# Designing a Binder Against a Universal Stress Protein, Edit by Edit

The target is the universal stress protein from Desulfocurvibacter africanus, possibly one domain of it.

Target sequence: MKILAAIDQSTYAEKVLAKAIDLAKREEVELTILSVVEPNFADAAEIGAQQVIFEQFRKNAENLVNQAQQKAKNQGVAAKTLVLEGTSVASRIVQHAEQHGVDLIIMGHKGRSAIERFLVGSVASRVVAYAPCSVLVVR

Starting binder, the first parent: RRLRRLERMRFHFAPDDENEADVEGYIYEDEDDGNRYFIFKRSFKRGPIAYGIYDFREDEILFEPDLESLRRALRRR

Predicted complex (target, then binder):
Amino acid sequence: MKILAAIDQSTYAEKVLAKAIDLAKREEVELTILSVVEPNFADAAEIGAQQVIFEQFRKNAENLVNQAQQKAKNQGVAAKTLVLEGTSVASRIVQHAEQHGVDLIIMGHKGRSAIERFLVGSVASRVVAYAPCSVLVVR
Amino acid sequence: RRLRRLERMRFHFAPDDENEADVEGYIYEDEDDGNRYFIFKRSFKRGPIAYGIYDFREDEILFEPDLESLRRALRRR
Repeated sequence: MKILAAIDQSTYAEKVLAKAIDLAKREEVELTILSVVEPNFADAAEIGAQQVIFEQFRKNAENLVNQAQQKAKNQGVAAKTLVLEGTSVASRIVQHAEQHGVDLIIMGHKGRSAIERFLVGSVASRVVAYAPCSVLVVR
Repeated sequence: RRLRRLERMRFHFAPDDENEADVEGYIYEDEDDGNRYFIFKRSFKRGPIAYGIYDFREDEILFEPDLESLRRALRRR
């Protein structure tokens, strides 16, 4: 069973990871921990500042997935890490799932609690619409 | 697993043109442990139908791309 755990700084990364680890303890799982970084474009006057900020976001994403991998390892779960860049976070998640035969995507929901609002959102809603596999959304 | 059907629920969401969807389903109770599930269909205005199981205890949603996958997921719970 191939699981793709998609995390970022603004989602419930710890809940996503905890669920991925729990499932990997119960059955044979190939776990990949993914973060997608959105590149920025700016006018010529801001290109240098935007590049520095983007490199920091990428560095933060690398640290995030490496820390998640270490937490999984500490609980006896081996995981791969992956950082991708893309102007559409959802498209990168779906494309990776298609290309690698992912069976389950696990991702977070931003901090809304009302049931009527959890079905409408940015990245999660688009992944749910187009994913070729099961999508588990955790809060 | 024995699920008892409780209540029908139906929502329409139109926060913007891209995310407009209808959600329709039923609340079920697991007769063994008393947990409740909302099992539903989400019909996007622009996109394929998605099926979902909301677990009230865990506060999480499992989405499946088709009805066969949904049925398979229900048998595993």

Every structure here is a computed model, and every binding outcome is judged from the interface in such a model, not measured in a laboratory.

## Step 1: Ala50Ile, Glu60Trp and Phe63Lys

Assume Ala50Ile, Glu60Trp and Phe63Lys are introduced together. Is binding to the target predicted to drop?

Prediction: Yes, it is predicted to drop by a large margin, so the parent stays as it is. In the parent, binder Glu60 forms a salt bridge with target Lys19 and packs against Leu136 and Val138. Its strand neighbour Phe63 lies against target Val128 and Val137, while Ala50 only grazes Val128. With all three edits in place, the model no longer settles on a reliable way of docking, so there are no new contacts to compare. Putting a charged lysine where Phe63 meets two valines is a plausible contributor, but the edits can't be separated.

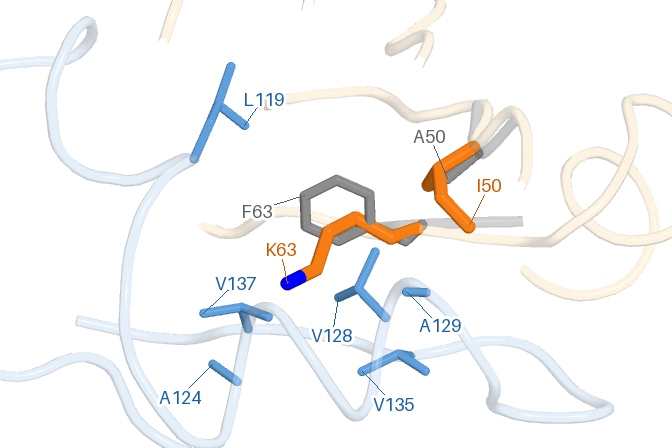
Phe63Lys and Ala50Ile laid onto the earlier design's pose, with the old side chains in gray, the new ones in orange and target residues including Val128, Val135 and Val137 in blue. Here and below, any dashes link polar atoms that lie close in one sampled model; a bond that most other predictions lack is treated as absent in the text.

## Step 2: Phe13Val, Phe38Tyr and Phe63Leu

Would you keep the variant carrying Phe13Val, Phe38Tyr and Phe63Leu, or drop it?

Prediction: Drop it; binding is expected to be weaker, and the parent is unchanged. On the binder's first strand, Phe13 touches target Glu116 and Leu119, whereas Val13 touches Ile115 and Leu119. Tyr38 gains a contact with target Phe118 that Phe38 lacks. Leu63 holds on to Val128 and the backbone-to-backbone hydrogen bond with Val135, but trades Val137 for Val120. Further away, binder Pro48 loses Tyr130 and Pro65 loses Cys133. Two of the edits replace a phenylalanine with something smaller, which may leave the greasy surface less well covered, though the share of each edit is unknown.

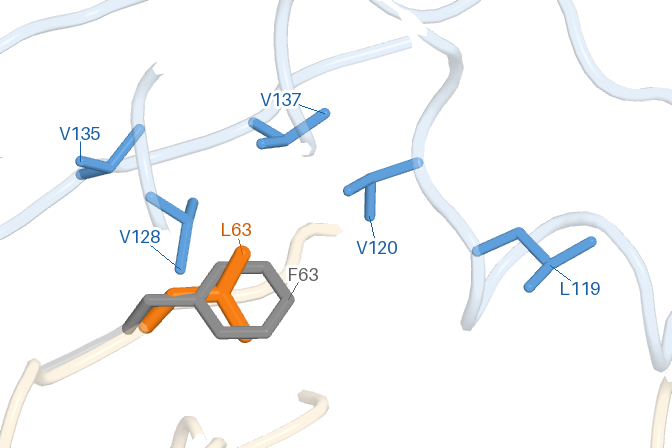
Phe63Leu beside target residues Leu119, Val120, Val128, Val135 and Val137.

## Step 3: Pro48Gln

What's the verdict on Pro48Gln?

Prediction: Favourable; binding is predicted to improve greatly, and this variant becomes the parent. Position 48 is on the binder's fourth strand, facing Ala129 and Tyr130 at the end of a target helix. Proline packs against both residues. Glutamine keeps both contacts and adds a hydrogen bond to Tyr130. Nearby, binder Asp16 gains a hydrogen bond to target Ser122, and Asn19 now packs against Ser122 and Ser125. Since this is a single edit, the gain belongs to it. A likely reason is that glutamine's polar end can pair with tyrosine's hydroxyl, which proline's side chain cannot do.

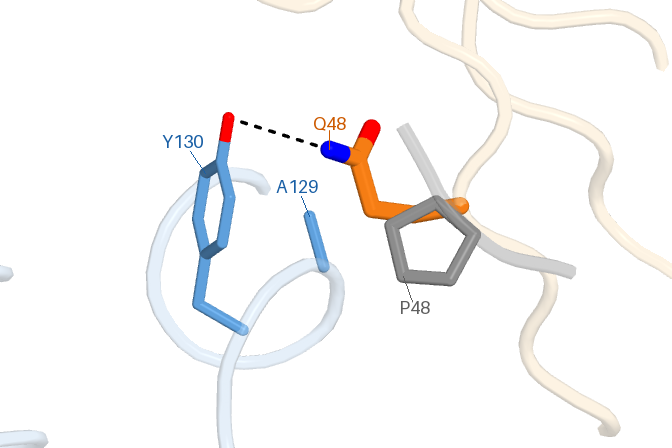
Pro48Gln beside target residues Ala129 and Tyr130.

## Step 4: Phe44Leu

Is there any binding benefit from Phe44Leu?

Prediction: None; it is a liability, with weaker binding expected, and the parent holds. Phe44, on the third strand, packs against Ser125, Val128 and Ala129 along one target helix. Leu44 only brushes Ser125 and Ala129 and no longer reaches Val128. The hydrogen bond from binder Asp16 to Ser122 also disappears. Leucine is just as greasy as phenylalanine but smaller and without the flat ring, so it probably covers less of this helix.

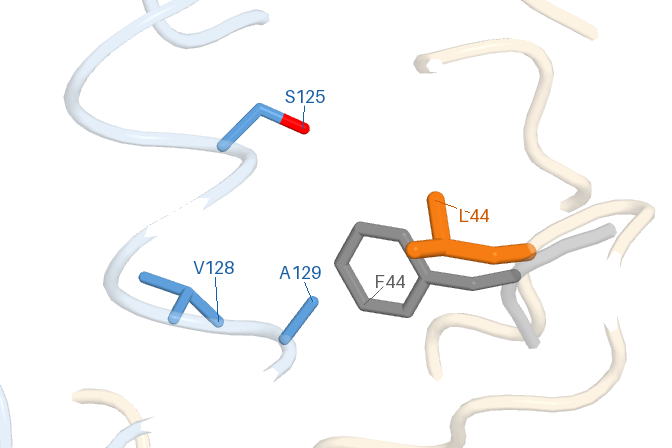
Phe44Leu beside target residues Ser125, Val128 and Ala129.

## Step 5: Phe56Tyr

State how the Phe56Tyr substitution alters the interaction between the binder and the target.

Prediction: The interaction is enhanced, and the edited design becomes the parent. Position 56 is in a binder loop, where the ring lies against target Phe118. That contact is the same before and after, so the edit preserves the meeting of two aromatic rings while adding a hydroxyl. Elsewhere the model actually loses something: Asp16 gives up its hydrogen bond to Ser122, and Asn19 stops packing there. The listed contacts therefore don't explain the predicted gain.

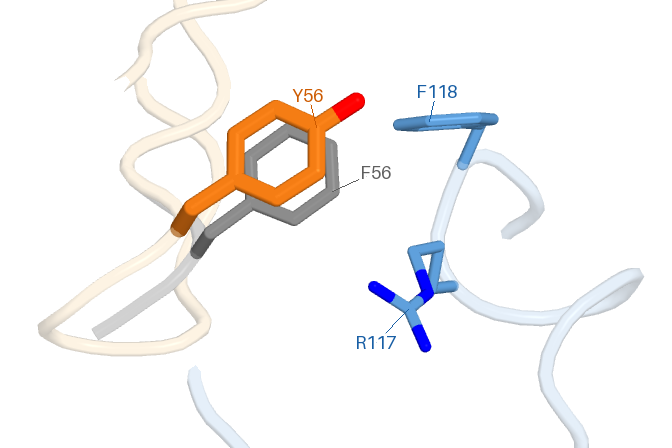
Phe56Tyr beside target residues Arg117 and Phe118.

## Step 6: Asn19Trp, Ile61Lys and Leu62Val

Real talk: is the combination of Asn19Trp, Ile61Lys and Leu62Val bad news for binding?

Prediction: Yes, binding is predicted to suffer badly, and the parent remains. Asn19, in a loop, makes side-chain hydrogen bonds to the backbone of target Ser122 and Arg126. Trp19 loses both, though it spreads onto Ala129 and Tyr130. On the fifth strand, Lys61 keeps the contact with Phe118 and the backbone pairing with Val137, and adds a hydrogen bond to the backbone of Arg117, but its positive charge sits close to Arg139. Val62 merely grazes Leu136, which Leu62 packs against firmly. Repulsion between Lys61 and Arg139 is one likely cost, but the three edits can't be told apart.

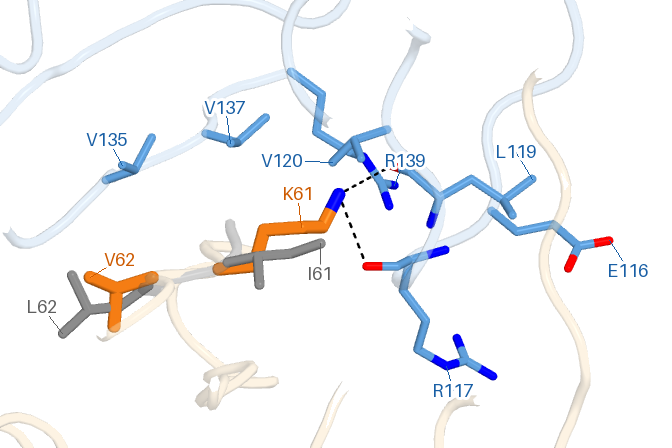
Ile61Lys and Leu62Val beside target residues including Arg117, Val135, Val137 and Arg139.

## Step 7: Asp33Thr

Assume Asp33Thr is introduced. Is binding to the target predicted to drop?

Prediction: No, it is predicted to stay about level, and the parent is kept. Asp33 is in a loop with no steady contact to the target, and Thr33 has none either. Swapping a negative charge for a small polar side chain seems to matter little here, most simply because the position is away from the interface.

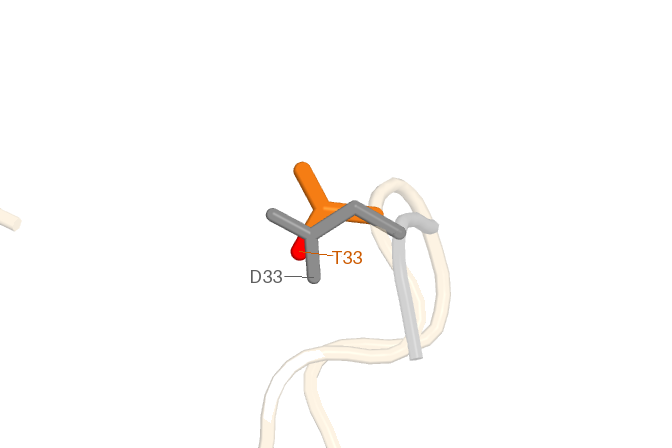
Asp33Thr, with no target residue close enough to be drawn.

## Step 8: Phe63Trp

Would you keep the Phe63Trp variant or drop it?

Prediction: Drop it; binding is expected to weaken, and the parent stands. Phe63 packs against target Val120, Val128 and Val137. Trp63 keeps the two later valines, loses Val120, and picks up Leu119 and Val135. The backbone hydrogen bond with Val135 survives. The surroundings shift, however: binder Phe13 moves from Leu119 to Ile115, Met9 loses Phe118 and Asn19 loses Ser125, while Phe40 and Arg42 gain contacts with Phe118. The new ring touches plenty, so lack of contact isn't the problem. Tryptophan's extra bulk may be disturbing its neighbours.

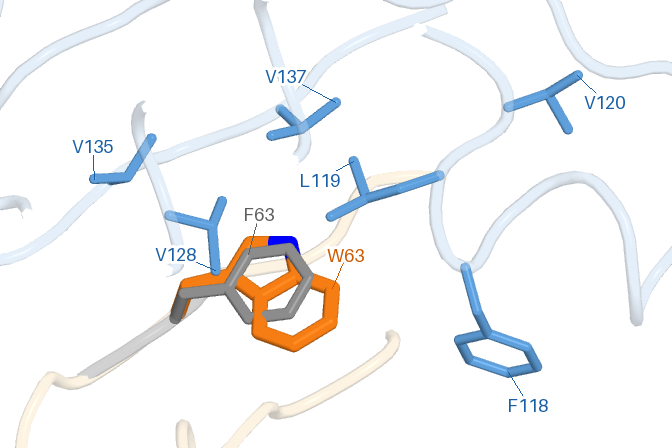
Phe63Trp beside target residues including Leu119, Val120, Val128 and Val137.

## Step 9: Phe13Leu, Pro15Tyr and Glu64Arg

What's the verdict on Phe13Leu, Pro15Tyr and Glu64Arg made together?

Prediction: Unfavourable, with much weaker binding expected; the parent is untouched. Locally, little seems to go wrong. Leu13 still packs against target Leu119, and Tyr15 now joins it there, where Pro15 only skimmed Val120 and Ser125. On the fifth strand, Arg64 retains both the packing and the hydrogen bond to Ser134 that Glu64 makes. The visible losses are indirect: binder Met9 and Tyr56 both come away from Phe118. These contacts don't account for so large a drop, and nothing shows which edit is responsible.

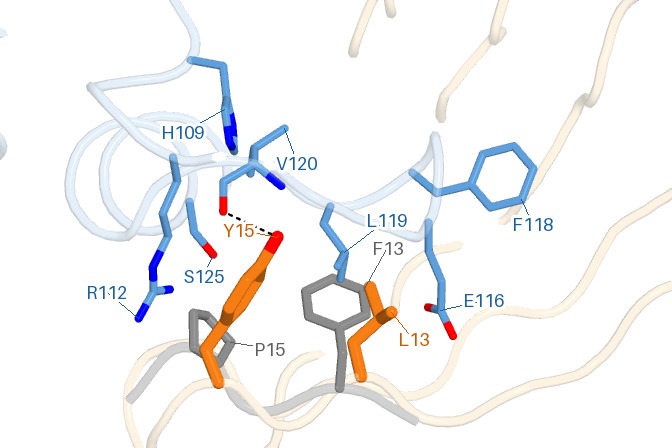
Pro15Tyr and Phe13Leu beside target residues including Phe118, Leu119, Val120 and Ser125.

## Step 10: Tyr54Phe

Is there any binding benefit from Tyr54Phe?

Prediction: No benefit and no harm; binding is expected to be about the same, so the parent carries on. Tyr54, on the fourth strand, lies against target Arg117 and Phe118, and Phe54 does likewise. The edit removes only a hydroxyl, which has no hydrogen bond to the target in the parent. Binder Tyr56 does lose its contact with Phe118, without a clear predicted cost. The aromatic ring probably does most of the work at position 54.

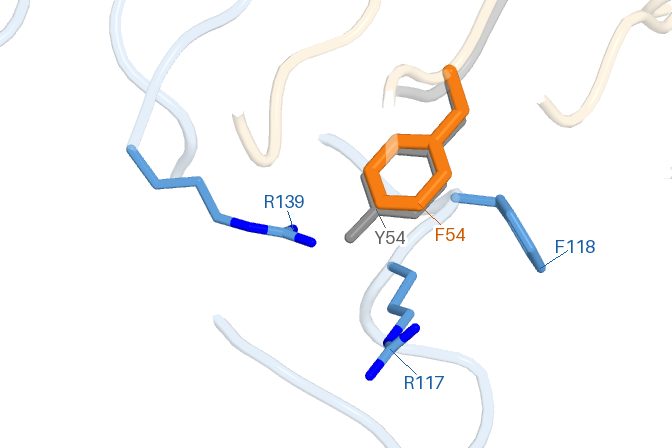
Tyr54Phe beside target residues Arg117, Phe118 and Arg139.

## Step 11: Ala50Pro

State how the Ala50Pro substitution alters the interaction between the binder and the target.

Prediction: The interaction is greatly diminished, and the parent is retained. Ala50 makes only a faint contact with target Val128, and Pro50 makes none, though neighbouring Ile49 takes up Val128 instead. The larger changes are at a distance: Met9 loses Phe118, Asn19 loses its packing on Ser125, and Arg42 loses its hydrogen bond to that same serine. Position 50 is within a strand, and proline is rigid and has no backbone hydrogen to share, so the edit probably upsets the binder's own fold more than it removes a valuable contact.

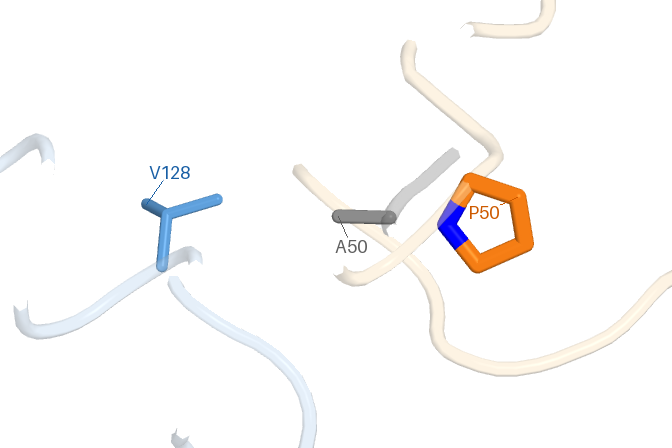
Ala50Pro beside target residue Val128.

## Step 12: Asn19Glu, Arg42Ile and Arg46Phe

Real talk: is the set Asn19Glu, Arg42Ile and Arg46Phe bad news for binding?

Prediction: No, it's neutral news; binding is predicted to hold about level, and the parent stays. Glu19 gives up the hydrogen bonds that Asn19 makes to the backbone of Ser122 and Arg126, but gains a salt bridge with Arg126 and still packs against Ser125 and Arg126. Ile42 loses the hydrogen bond to Ser125 made by Arg42. Phe46 has no steady contact, where Arg46 barely reached Tyr130. The attraction between Glu19 and Arg126 may offset losses elsewhere, although the combined result can't prove it.

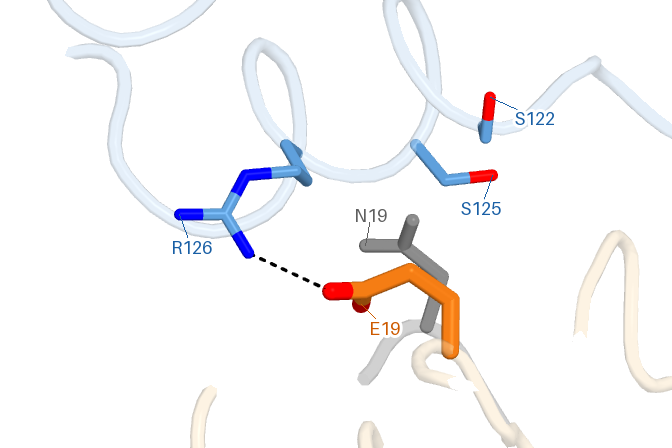
Asn19Glu beside target residues Ser122, Ser125 and Arg126.

## Step 13: Met9Ile, Phe44Tyr and Glu60Met

Assume Met9Ile, Phe44Tyr and Glu60Met are introduced together. Is binding to the target predicted to drop?

Prediction: No, it is predicted to stay about level, and the parent is kept. Ile9 packs against target Phe118 just as Met9 does. Tyr44 loses Val128 but keeps Ala129, and gains packing and hydrogen bonds at Ser125. Met60 gives up the salt bridge with Lys19, yet lies against Lys19, Leu136 and Val138. Binder Tyr54 also gains a hydrogen bond to Arg117. Methionine's greasy chain suits Leu136 and Val138, which may help cover the lost charge pair, but gains and losses are mixed across the three edits.

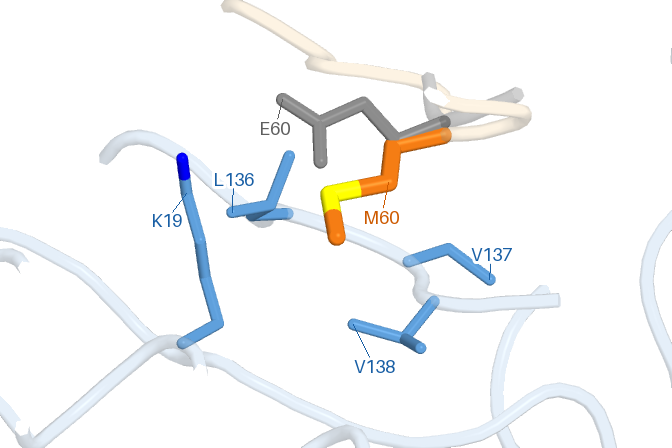
Glu60Met beside target residues Lys19, Leu136, Val137 and Val138.

## Step 14: Phe13Thr, Asp17Glu and Arg75Ala

Would you keep the variant carrying Phe13Thr, Asp17Glu and Arg75Ala, or drop it?

Prediction: Keep it; binding is expected to improve, and this variant becomes the parent. Of the three positions, only 13 meets the target. Phe13 packs against Leu119, while the smaller, more polar Thr13 hardly touches it. Position 17, in a loop, and position 75, on the binder's helix, have no steady target contact before or after. Binder Pro15 gains a contact with Ser122. That small gain doesn't clearly explain the improvement, and the credit can't be assigned to any one edit.

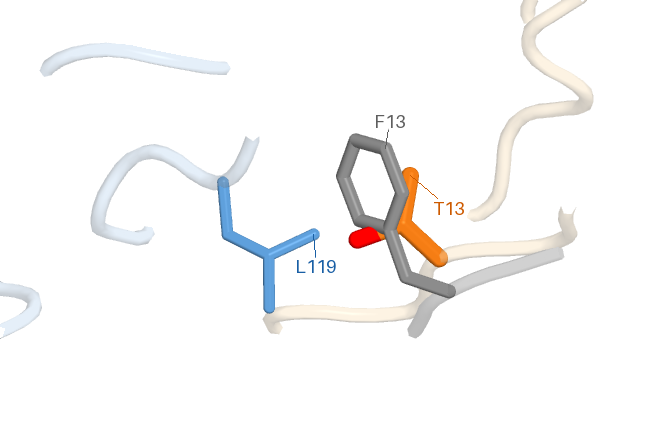
Phe13Thr beside target residue Leu119.

## Step 15: Tyr54Leu, Tyr56Glu and Glu60Lys

What's the verdict on Tyr54Leu, Tyr56Glu and Glu60Lys made together?

Prediction: Unfavourable, with far weaker binding expected; the parent remains. Leu54 keeps Phe118 but loses Arg117. Glu56 has no steady contact, so the ring that Tyr56 rests on Phe118 is gone. Lys60 replaces a salt bridge with target Lys19 by two positive charges close together, and it keeps Leu136 but not Val138. Binder Ile61 also loses Phe118. Charge repulsion at Lys19 and the loss of aromatic cover over Phe118 both plausibly hurt, in proportions this combination can't reveal.

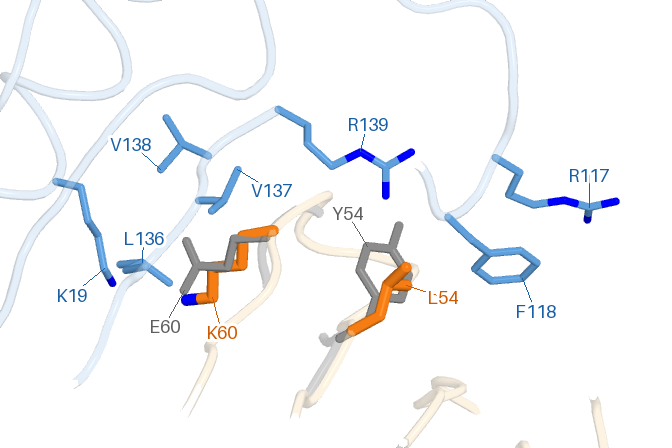
Glu60Lys and Tyr54Leu beside target residues including Lys19, Arg117, Phe118 and Leu136.

## Step 16: Phe38Tyr

Is there any binding benefit from Phe38Tyr?

Prediction: No benefit, no harm; binding is expected to be about the same, and the parent is unchanged. Position 38 is on the third strand, where Phe38 packs against target Phe118. Tyr38 makes the same contact, and no new hydrogen bond appears. Both side chains offer an aromatic ring to an aromatic partner, which probably explains why the added hydroxyl changes so little.

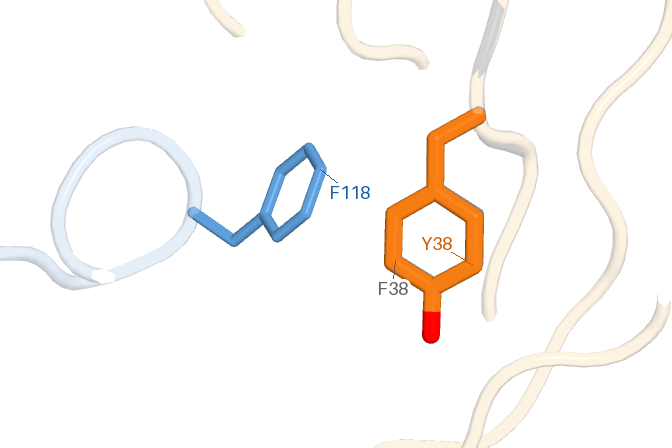
Phe38Tyr beside target residue Phe118.

## Step 17: Phe44Arg

State how the Phe44Arg substitution alters the interaction between the binder and the target.

Prediction: The interaction is diminished, and the parent holds. Phe44 packs against Val128 and Ala129, while Arg44 keeps only Ala129. Binder Pro15 also loses Ser122 and Glu60 loses Val138, although Asp59 gains a backbone-to-backbone hydrogen bond with Arg139. Arginine is long enough to reach, but its charge is a poor match for greasy Val128, which is the likely weakness here.

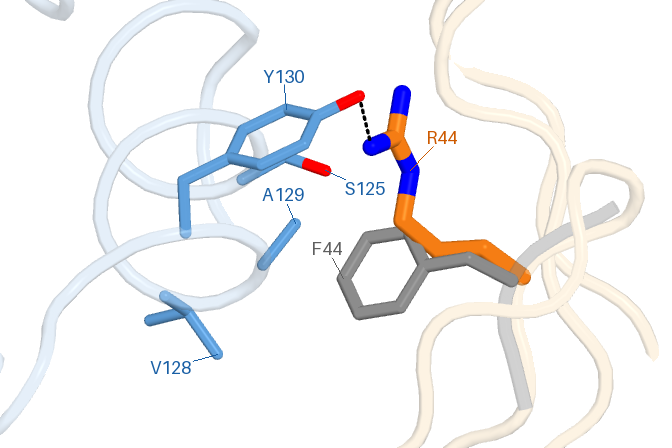
Phe44Arg beside target residues Ser125, Val128, Ala129 and Tyr130.

## Step 18: Leu62Phe

Real talk: is Leu62Phe bad news for binding?

Prediction: Yes, binding is predicted to suffer, and the parent stays. Leu62, on the fifth strand, packs against target Leu136, and so does Phe62. What changes is nearby: Glu60 loses its packing on Val138, and Pro15 loses Ser122. With the direct contact intact, the bulkier ring may simply fit less comfortably than leucine.

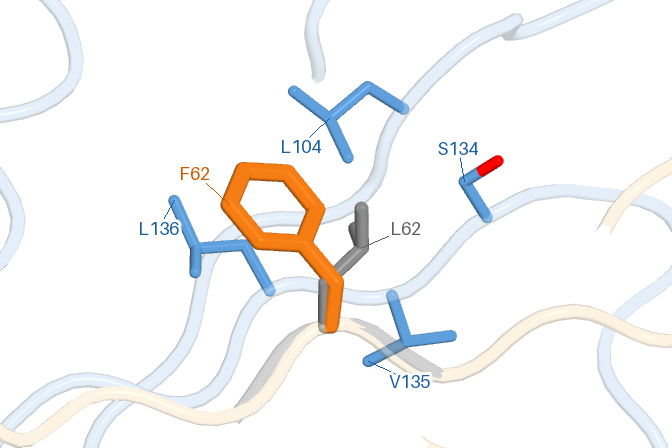
Leu62Phe beside target residues Leu104, Ser134, Val135 and Leu136.

## Step 19: Leu62Tyr

Assume Leu62Tyr is introduced. Is binding to the target predicted to drop?

Prediction: Yes, it is predicted to drop, and the parent is kept. Tyr62 still packs against Leu136, as Leu62 does, and the only listed loss is Pro15's contact with Ser122. Tyrosine is both larger and more polar than leucine, so size, polarity or both may count against it beside greasy Leu136.

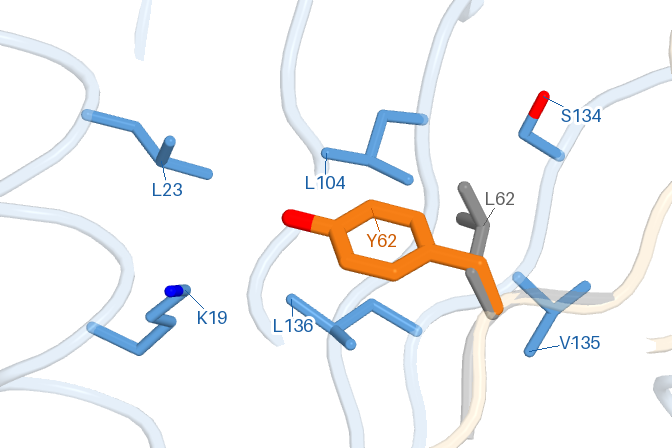
Leu62Tyr beside target residues including Lys19, Leu104, Val135 and Leu136.

## The best design

The overall best is the parent set at step 14. It differs from the starting binder by Phe13Thr, Asp17Glu, Pro48Gln, Phe56Tyr and Arg75Ala, and is predicted to bind far better.

Final binder: RRLRRLERMRFHTAPDEENEADVEGYIYEDEDDGNRYFIFKRSFKRGQIAYGIYDYREDEILFEPDLESLRRALARR

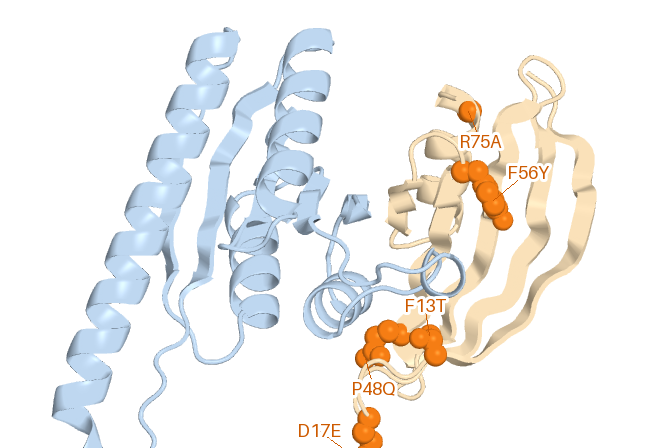
The whole final complex, with the target in pale blue, the binder in pale orange and the side chains that differ from the start as orange spheres.

## What this target wants from a binder

The predictions favor a mostly greasy, aromatic binding face with polar groups at chosen points. Target Phe118 is a hub, met by binder Met9, Phe11, Phe38, Tyr54, Tyr56 and Ile61. Aromatic side chains suit positions 38, 54 and 56: phenylalanine and tyrosine are predicted level at 38 and 54, while tyrosine is preferred at 56.

Position 44 wants an aromatic ring over Val128 and Ala129. Leucine and arginine are each predicted to weaken binding there, while tyrosine appears tolerable within a combination. Phenylalanine is the best choice tried at 63, against Val120, Val128 and Val137; tryptophan alone is predicted worse, and leucine and lysine appear only in poorer combinations. Leucine is favored at 62 beside Leu136, since both larger aromatics are predicted to weaken binding.

Glutamine at 48 is the clearest polar lesson, keeping its packing while bonding to Tyr130. At 19, asparagine or glutamate looks workable near Arg126. Glutamate at 60 pairs with Lys19, but methionine is tolerated in a combination, so the salt bridge may not be essential. Threonine at 13 comes with an improvement whose source is unresolved.

Avoid proline at strand position 50. Be wary of added positive charge near Lys19 and Arg139, since lysine at 60 or 61 appears only in combinations predicted to be far worse.